Tuning a helical minibinder against a PPC domain protein

A surface that mixes oily side chains with small polar groups and scattered charges sets a binder two tasks at once. It has to cover the hydrophobic part closely enough to exclude water, and it has to do so without stranding a polar group or pushing like charges together. That is the problem posed by this site on a PPC domain-containing protein from the Parcubacteria group.

The target sequence is: MKTITHSGSRFILRLDPGEELILSLTNFAKQTGIRSAAFTVIGSAKEVILSWYDTREKHYEDTTISDGLEVLAVSGNLGTLEGAIAIHAHGCVGDRNLNVKGGHIKKLIVAATCEVDLVLIEGTLERKPDEATSLNLLI

The starting design is a minibinder of 68 residues: SRMEFIEAAVEILLDAHEEYPDEELDELFAEALDEFNDGMEEATDEEEYEEVFDRFVQAVEQVAERAQ

In silico complex, binder last:
Amino acid sequence: MKTITHSGSRFILRLDPGEELILSLTNFAKQTGIRSAAFTVIGSAKEVILSWYDTREKHYEDTTISDGLEVLAVSGNLGTLEGAIAIHAHGCVGDRNLNVKGGHIKKLIVAATCEVDLVLIEGTLERKPDEATSLNLLI
Amino acid sequence: SRMEFIEAAVEILLDAHEEYPDEELDELFAEALDEFNDGMEEATDEEEYEEVFDRFVQAVEQVAERAQ
Repeated sequence: MKTITHSGSRFILRLDPGEELILSLTNFAKQTGIRSAAFTVIGSAKEVILSWYDTREKHYEDTTISDGLEVLAVSGNLGTLEGAIAIHAHGCVGDRNLNVKGGHIKKLIVAATCEVDLVLIEGTLERKPDEATSLNLLI
Repeated sequence: SRMEFIEAAVEILLDAHEEYPDEELDELFAEALDEFNDGMEEATDEEEYEEVFDRFVQAVEQVAERAQ
């Protein structure tokens, strides 16, 4: 991963082939001390795990796509859960036939490149486990 | 402002990790960063932010000296 440029609170990052989005952003935050940010992603992926949350059964249903994909739109934030970096991202990918699938982004492995536009937030983005939803909610 | 010192600290760590990519130094940079975060949380005005930031710069410079 490379920091291409930055201006004040805004950073443009490039992820390279074989790198994983969630891990890469987590490591970037740890190295730089960023604890609160919002980001978007575009690019290409060779593997994505998309998740759908069943609010009744209170669990995720995962779908793995191991094909070349266009990363059309990913939006997320970077905060903390019990002192550790926590990344929450949702997005859409397009397949070779331009069919679109989307959901919670559990894993995204870069094919050619991904470009991240990340903006620091001065306030805190803390998450805590929520008993009612069984999710880690922003507080 | 507090945010300007945070932005400057992020830039210092970006440059430090690029210039000193030795993973053995990562823990030392993390220690300097932890002290910066604690200090910035306790600080209440511009003079205190600057004092915390100045200590952080000195800590990063000491880590960089070990790499040379």

All the structures and outcomes here are computed rather than measured, with each effect judged by comparing predicted interfaces.

On the target, Phe11 and Leu120 come from strands, Phe28 and Thr32 from a helix, and Ile34 from the loop after that helix. The binder lays its first helix across them. Its Met3 rests against target Leu120, Ile121 and Glu122, its Val10 against target Phe11, Thr32 and Ile34, and its Leu14 against target Thr3, Phe11, Phe28 and Thr32. The second helix contributes Leu33, next to target Gly33. Each step makes one change to the running best, which at first is this starting design.

The first step changes binder Arg2 to Met, and this is expected to hurt badly. The arginine, at the start of the first helix, only grazes target Glu122, yet with methionine there the binder can no longer be placed reliably. A positive charge near that glutamate may matter even without close contact, since electrostatic attraction reaches further than packing does. Arg2 stays.

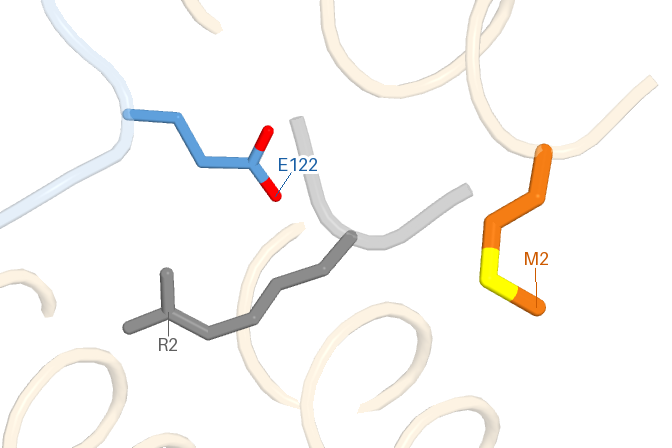
Binder Arg2 to Met, overlaid on the earlier pose beside target Glu122, with the old side chain in gray, the new one in orange and the target in blue. These views use one predicted model apiece and draw its polar contacts as dashes; the discussion ignores those that don't recur across predictions.

Changing Glu7 to Val, further along the first helix, is expected to help. Both side chains lie against the target loop at Gly8 and Ser9, but valine covers it with a compact nonpolar group, probably sparing the cost of stripping water from a carboxylate. The neighbors adjust too. Binder Arg2 forms a salt bridge with target Glu122, binder Met3 reaches target Ser9, and binder Glu11 gains a hydrogen bond to target His6. In exchange, binder Leu14 loses touch with target Phe11, and binder His17 gives up its hydrogen bond to the backbone of target Gln31. The Val7 design becomes the running best.

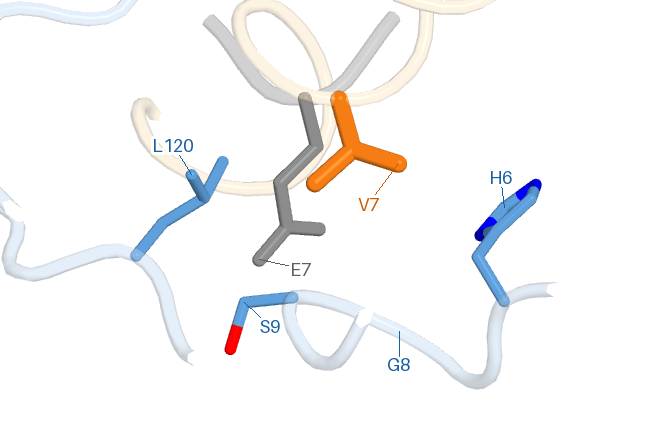
Binder Glu7 to Val, with target His6, Gly8, Ser9 and Leu120.

In the binder's second helix, Ala30 to Ile is expected to hurt. Neither residue makes a lasting contact with the target, so the interface offers no explanation. The larger, branched side chain might disturb the binder's own packing. Alanine is retained.

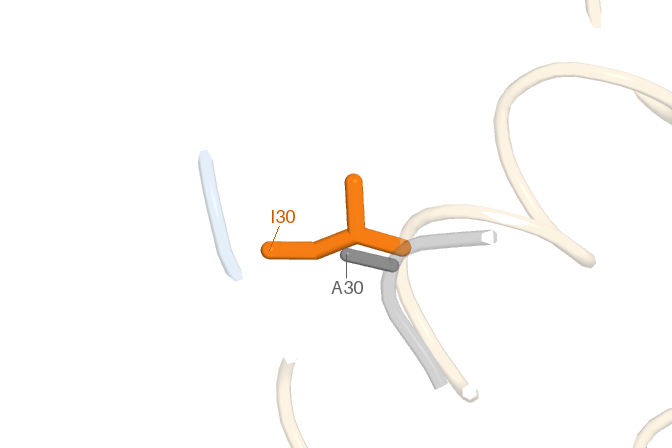
Binder Ala30 to Ile, with no target residue near enough to be drawn.

Next, binder Glu11 goes to Arg, which is expected to hurt a great deal. The glutamate lies against His6, on a target strand, and hydrogen bonds to it, whereas the arginine variant has no dependable placement. A carboxylate can accept a hydrogen bond from a histidine ring. Arginine is a longer, positively charged donor and presumably cannot fill that role, so Glu11 remains.

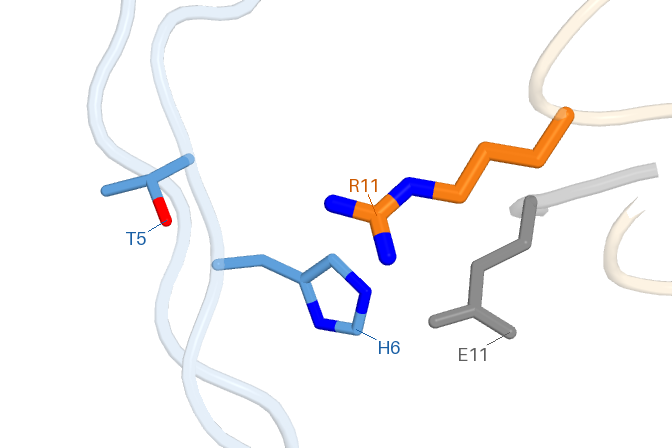
Binder Glu11 to Arg, overlaid on the earlier pose with target Thr5 and His6.

At the same position, Glu11 to Ile is also expected to do serious harm. Again the prediction fails to settle on a bound arrangement. Isoleucine could in principle lean on the ring of target His6, but its side chain cannot hydrogen bond, which suggests that the polar interaction is the valuable part. The change is dropped.

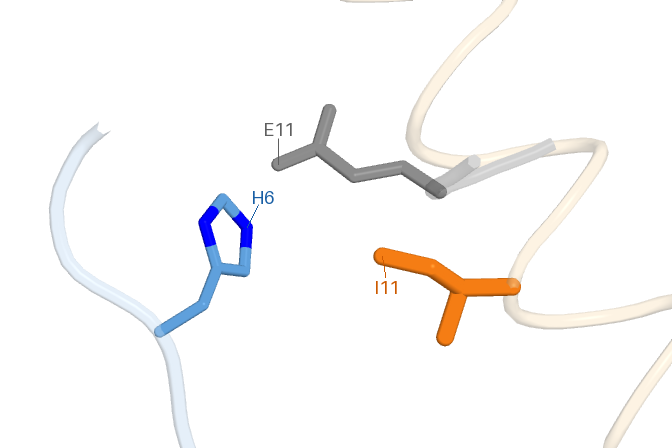
Binder Glu11 to Ile, overlaid on the earlier pose next to target His6.

Turning binder Met3 to Glu is expected to hurt severely. In the running best, methionine nestles against target Ser9, Leu120 and Glu122. Glutamate makes a hydrogen bond to that serine, but it loses the packing and brings its negative charge close to target Glu122. One new hydrogen bond apparently cannot pay for both the repulsion and the uncovered leucine. Met3 is kept.

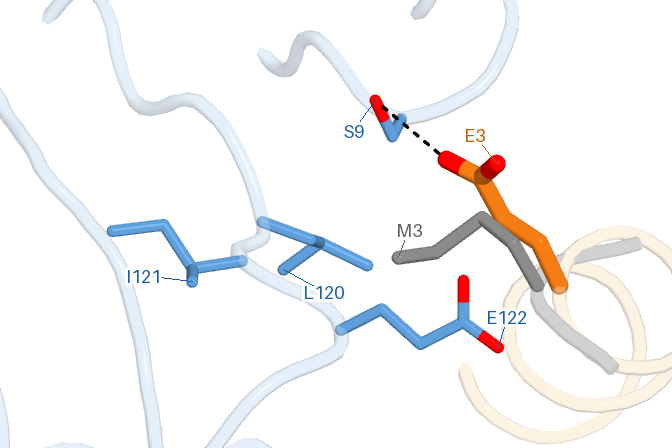
Binder Met3 to Glu, with target Ser9, Leu120, Ile121 and Glu122.

The step from binder Arg2 to Lys is expected to make little difference. Lysine still lies against target Glu122, though without the salt bridge. Meanwhile binder Leu13 picks up a contact with target Gln31, and binder His17 recovers its hydrogen bond to that residue's backbone. Set beside the methionine result, this suggests that a positive charge matters more here than one particular pairing geometry. The running best keeps its arginine.

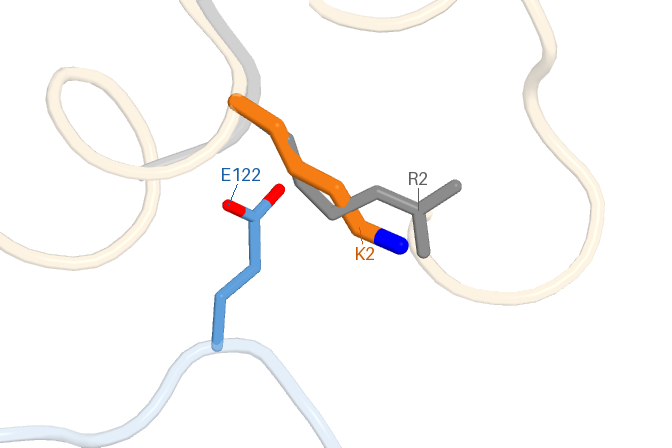
Binder Arg2 to Lys, beside target Glu122.

With binder Leu13 to Gln, the expected harm is large. Leucine, on the first helix, rests on Thr32 at the end of the target helix, and the glutamine variant cannot be positioned with confidence. Glutamine keeps much of leucine's bulk while adding an amide that needs partners, which may be an awkward combination so close to the target. It is not carried forward.

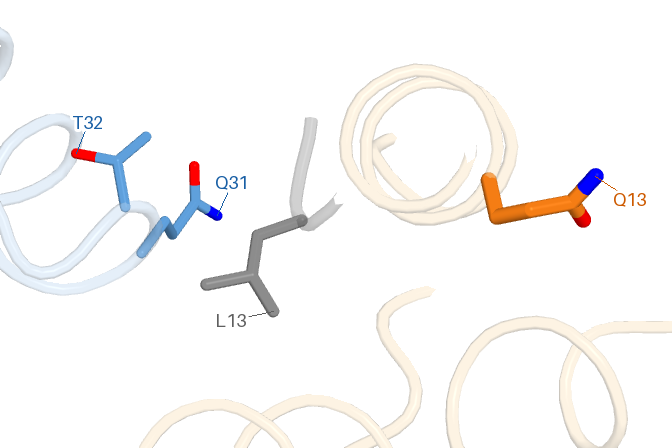
Binder Leu13 to Gln, overlaid on the earlier pose with target Gln31 and Thr32.

Binder Val10 to Ile is expected neither to help nor to hurt. Both residues touch target Phe11, Thr32 and Ile34, in the middle of the hydrophobic patch. Isoleucine has valine's branching with one more carbon, and the patch seems to accommodate the addition without rewarding it. Valine stays.

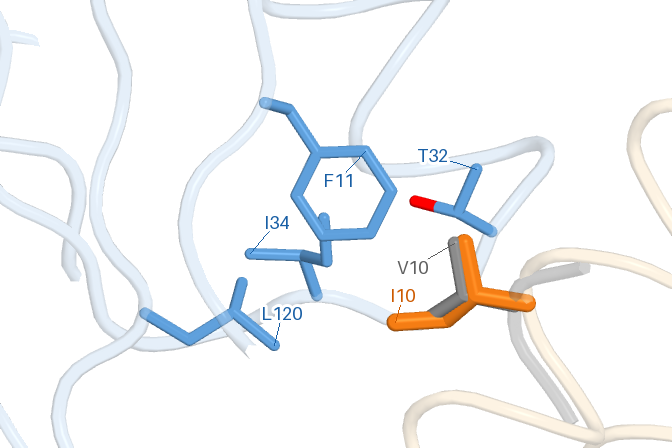
Binder Val10 to Ile, among target Phe11, Thr32, Ile34 and Leu120.

Back near the binder's amino terminus, Met3 to Lys is expected to hurt greatly. Where methionine fits against target Ser9, Leu120 and Glu122, lysine leaves the complex with no trustworthy arrangement. One might have imagined it pairing with that glutamate, but both signs of charge have now fared poorly. The likelier need is a nonpolar side chain over target Leu120, and methionine remains.

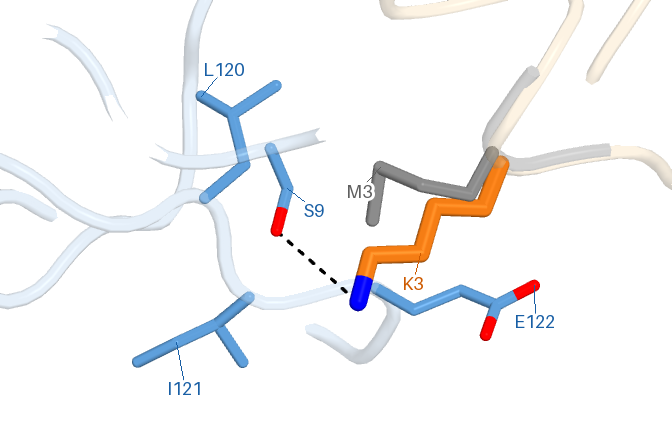
Binder Met3 to Lys, with target Ser9, Leu120, Ile121 and Glu122.

One helical turn along, binder Ile6 to Phe is expected to be very damaging. Isoleucine makes only glancing contact with target Leu120, and with phenylalanine the binder's position becomes uncertain. So slight a contact does not explain the loss, though a rigid ring could crowd either the interface or the binder's own core. Ile6 is left in place.

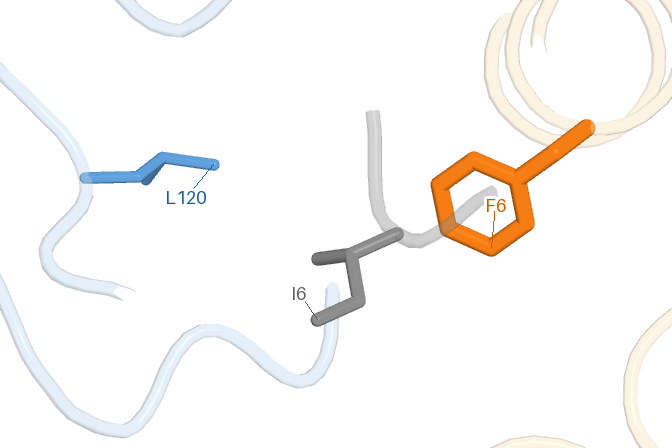
Binder Ile6 to Phe, overlaid on the earlier pose near target Leu120.

Changing binder Leu13 to Phe is expected to hurt sharply. Leucine's contact with target Thr32 gives way to a complex that cannot be modelled reliably. Since a polar amide and a hydrophobic ring both do poorly here, polarity alone is an unlikely cause, and limited room is more plausible. The running best is unchanged.

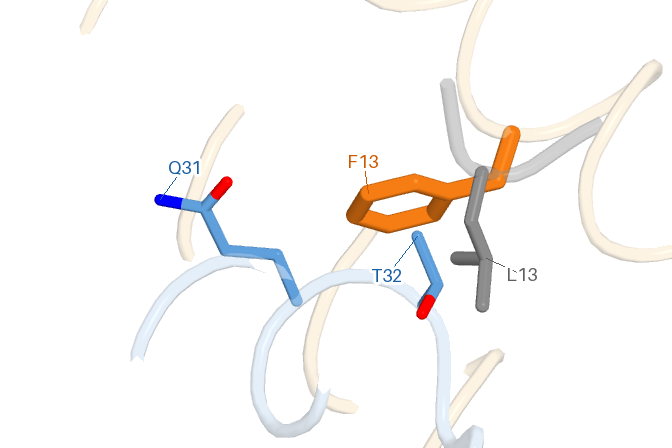
Binder Leu13 to Phe, overlaid on the earlier pose with target Gln31 and Thr32.

On the second helix, binder Leu33 to Met is expected to do substantial harm. Leucine sits against target Thr32 and Gly33, where the helix turns into a loop, and the methionine variant finds no convincing fit. Glycine leaves its backbone exposed, and branched leucine may cover that surface better than a longer, more flexible chain, although the contacts hardly account for so large an effect. Leu33 stays.

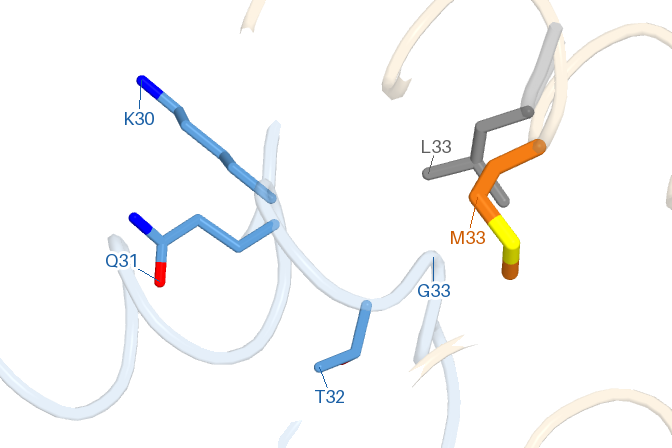
Binder Leu33 to Met, overlaid on the earlier pose with target Lys30, Gln31, Thr32 and Gly33.

The next step takes binder Leu13 to Ser, and it is expected to help a great deal. Serine only brushes target Gln31 and Thr32, so direct packing at this position actually decreases. The new interaction appears on the second helix, where binder Asn37 now hydrogen bonds to the backbone of target Gly33. A reasonable reading is that a small residue lets the binder settle better around the end of the target helix, which would also fit the results with glutamine and phenylalanine. The design with Val7 and Ser13 becomes the running best.

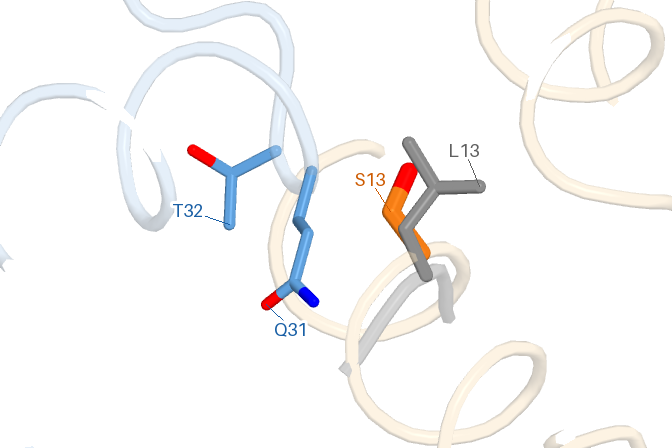
Binder Leu13 to Ser, with target Gln31 and Thr32.

On this new background, binder Glu11 to Leu is expected to hurt badly. Glutamate still hydrogen bonds to target His6 in the running best, and with leucine the bound position is no longer well defined. Leucine is more comfortable in a helix than isoleucine, so their shared result points toward the missing polar partner rather than helix strain. Glu11 is retained.

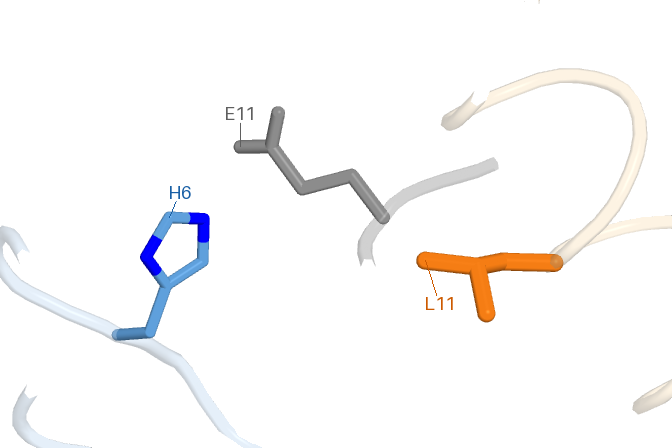
Binder Glu11 to Leu, overlaid on the earlier pose next to target His6.

Taking binder Asn37 to Glu is expected to hurt. Glutamate lies against target Gly33 and Arg35, but the hydrogen bond to the glycine's backbone is gone, and no salt bridge to the arginine takes its place. Asparagine is shorter and can donate as well as accept a hydrogen bond, and either property could suit it to this loop. The asparagine stays.

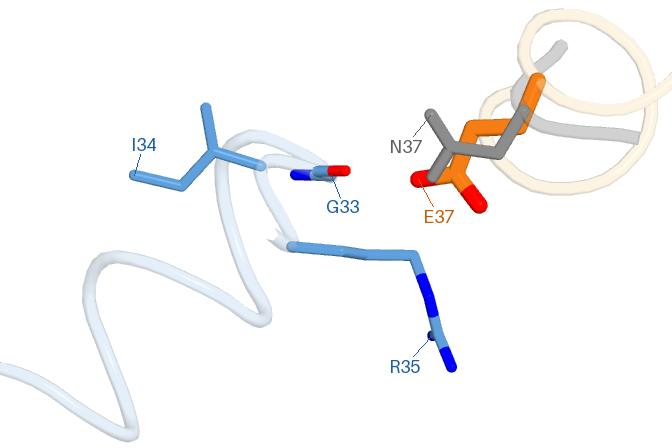
Binder Asn37 to Glu, with target Gly33, Ile34 and Arg35.

For binder Glu42 to Ala, the expected effect is neutral. Neither side chain at this second-helix position stays in contact with the target, so removing the charge plausibly leaves the interface undisturbed. The change is not adopted.

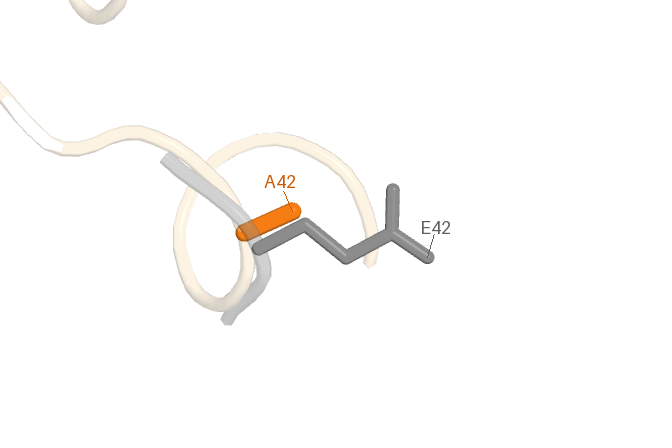
Binder Glu42 to Ala, with no target residue close enough to appear.

Binder Ser13 to Ala is expected to leave things about as they are. Alanine skims target Gln31 and Thr32 just as serine does. The hydroxyl therefore seems dispensable, which supports small size as the reason for serine's advantage over leucine. The running best keeps serine.

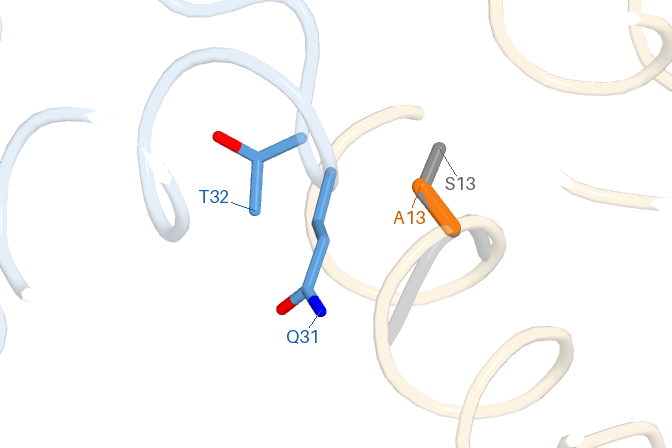
Binder Ser13 to Ala, with target Gln31 and Thr32.

The best design overall carries two changes, Glu7 to Val and Leu13 to Ser. It is predicted to be far better than the starting design, and its interface is modelled with confidence.

Its sequence is: SRMEFIVAAVEISLDAHEEYPDEELDELFAEALDEFNDGMEEATDEEEYEEVFDRFVQAVEQVAERAQ

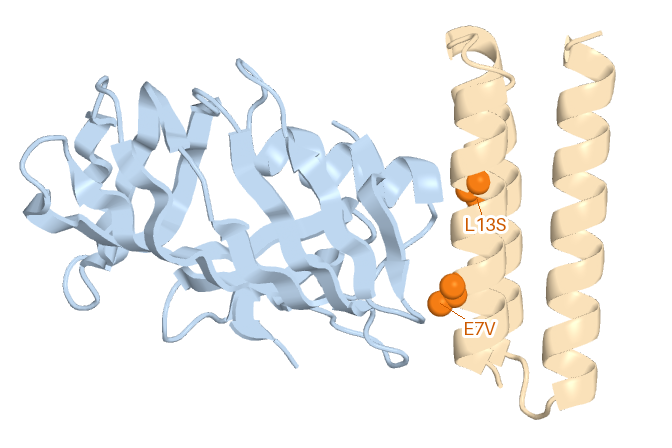
The whole final complex, with the target in pale blue, the binder in pale orange, and the changed binder side chains, Val7 and Ser13, as orange spheres.

What the predictions favor against this target is a helix with a nonpolar face of moderate bulk. Binder Met3 covers target Leu120, binder Val7 lies on the target loop at Gly8 and Ser9, and either valine or isoleucine at binder position 10 meets target Phe11, Thr32 and Ile34. Binder Leu14 extends that face to target Thr3 and Phe28, and binder His17 touches target Gln31, though neither is varied here. At the end of the target helix, the predictions favor a small residue, serine or alanine, at binder position 13, with leucine at position 33.

Around that face, they favor specific polar partners: arginine or lysine at binder position 2 near target Glu122, glutamate at position 11 for target His6, and asparagine at position 37 for the backbone of target Gly33. In the final model, binder Arg2 touches target Glu122 without a salt bridge, while binder Asp34 forms one with target Arg35, whose contribution is untested. On the binder, the predictions argue against a charge at position 3, against losing the positive charge at 2 or the hydrogen bonds at 11 and 37, and against bulky residues at 13, phenylalanine at 6, isoleucine at 30 and methionine at 33.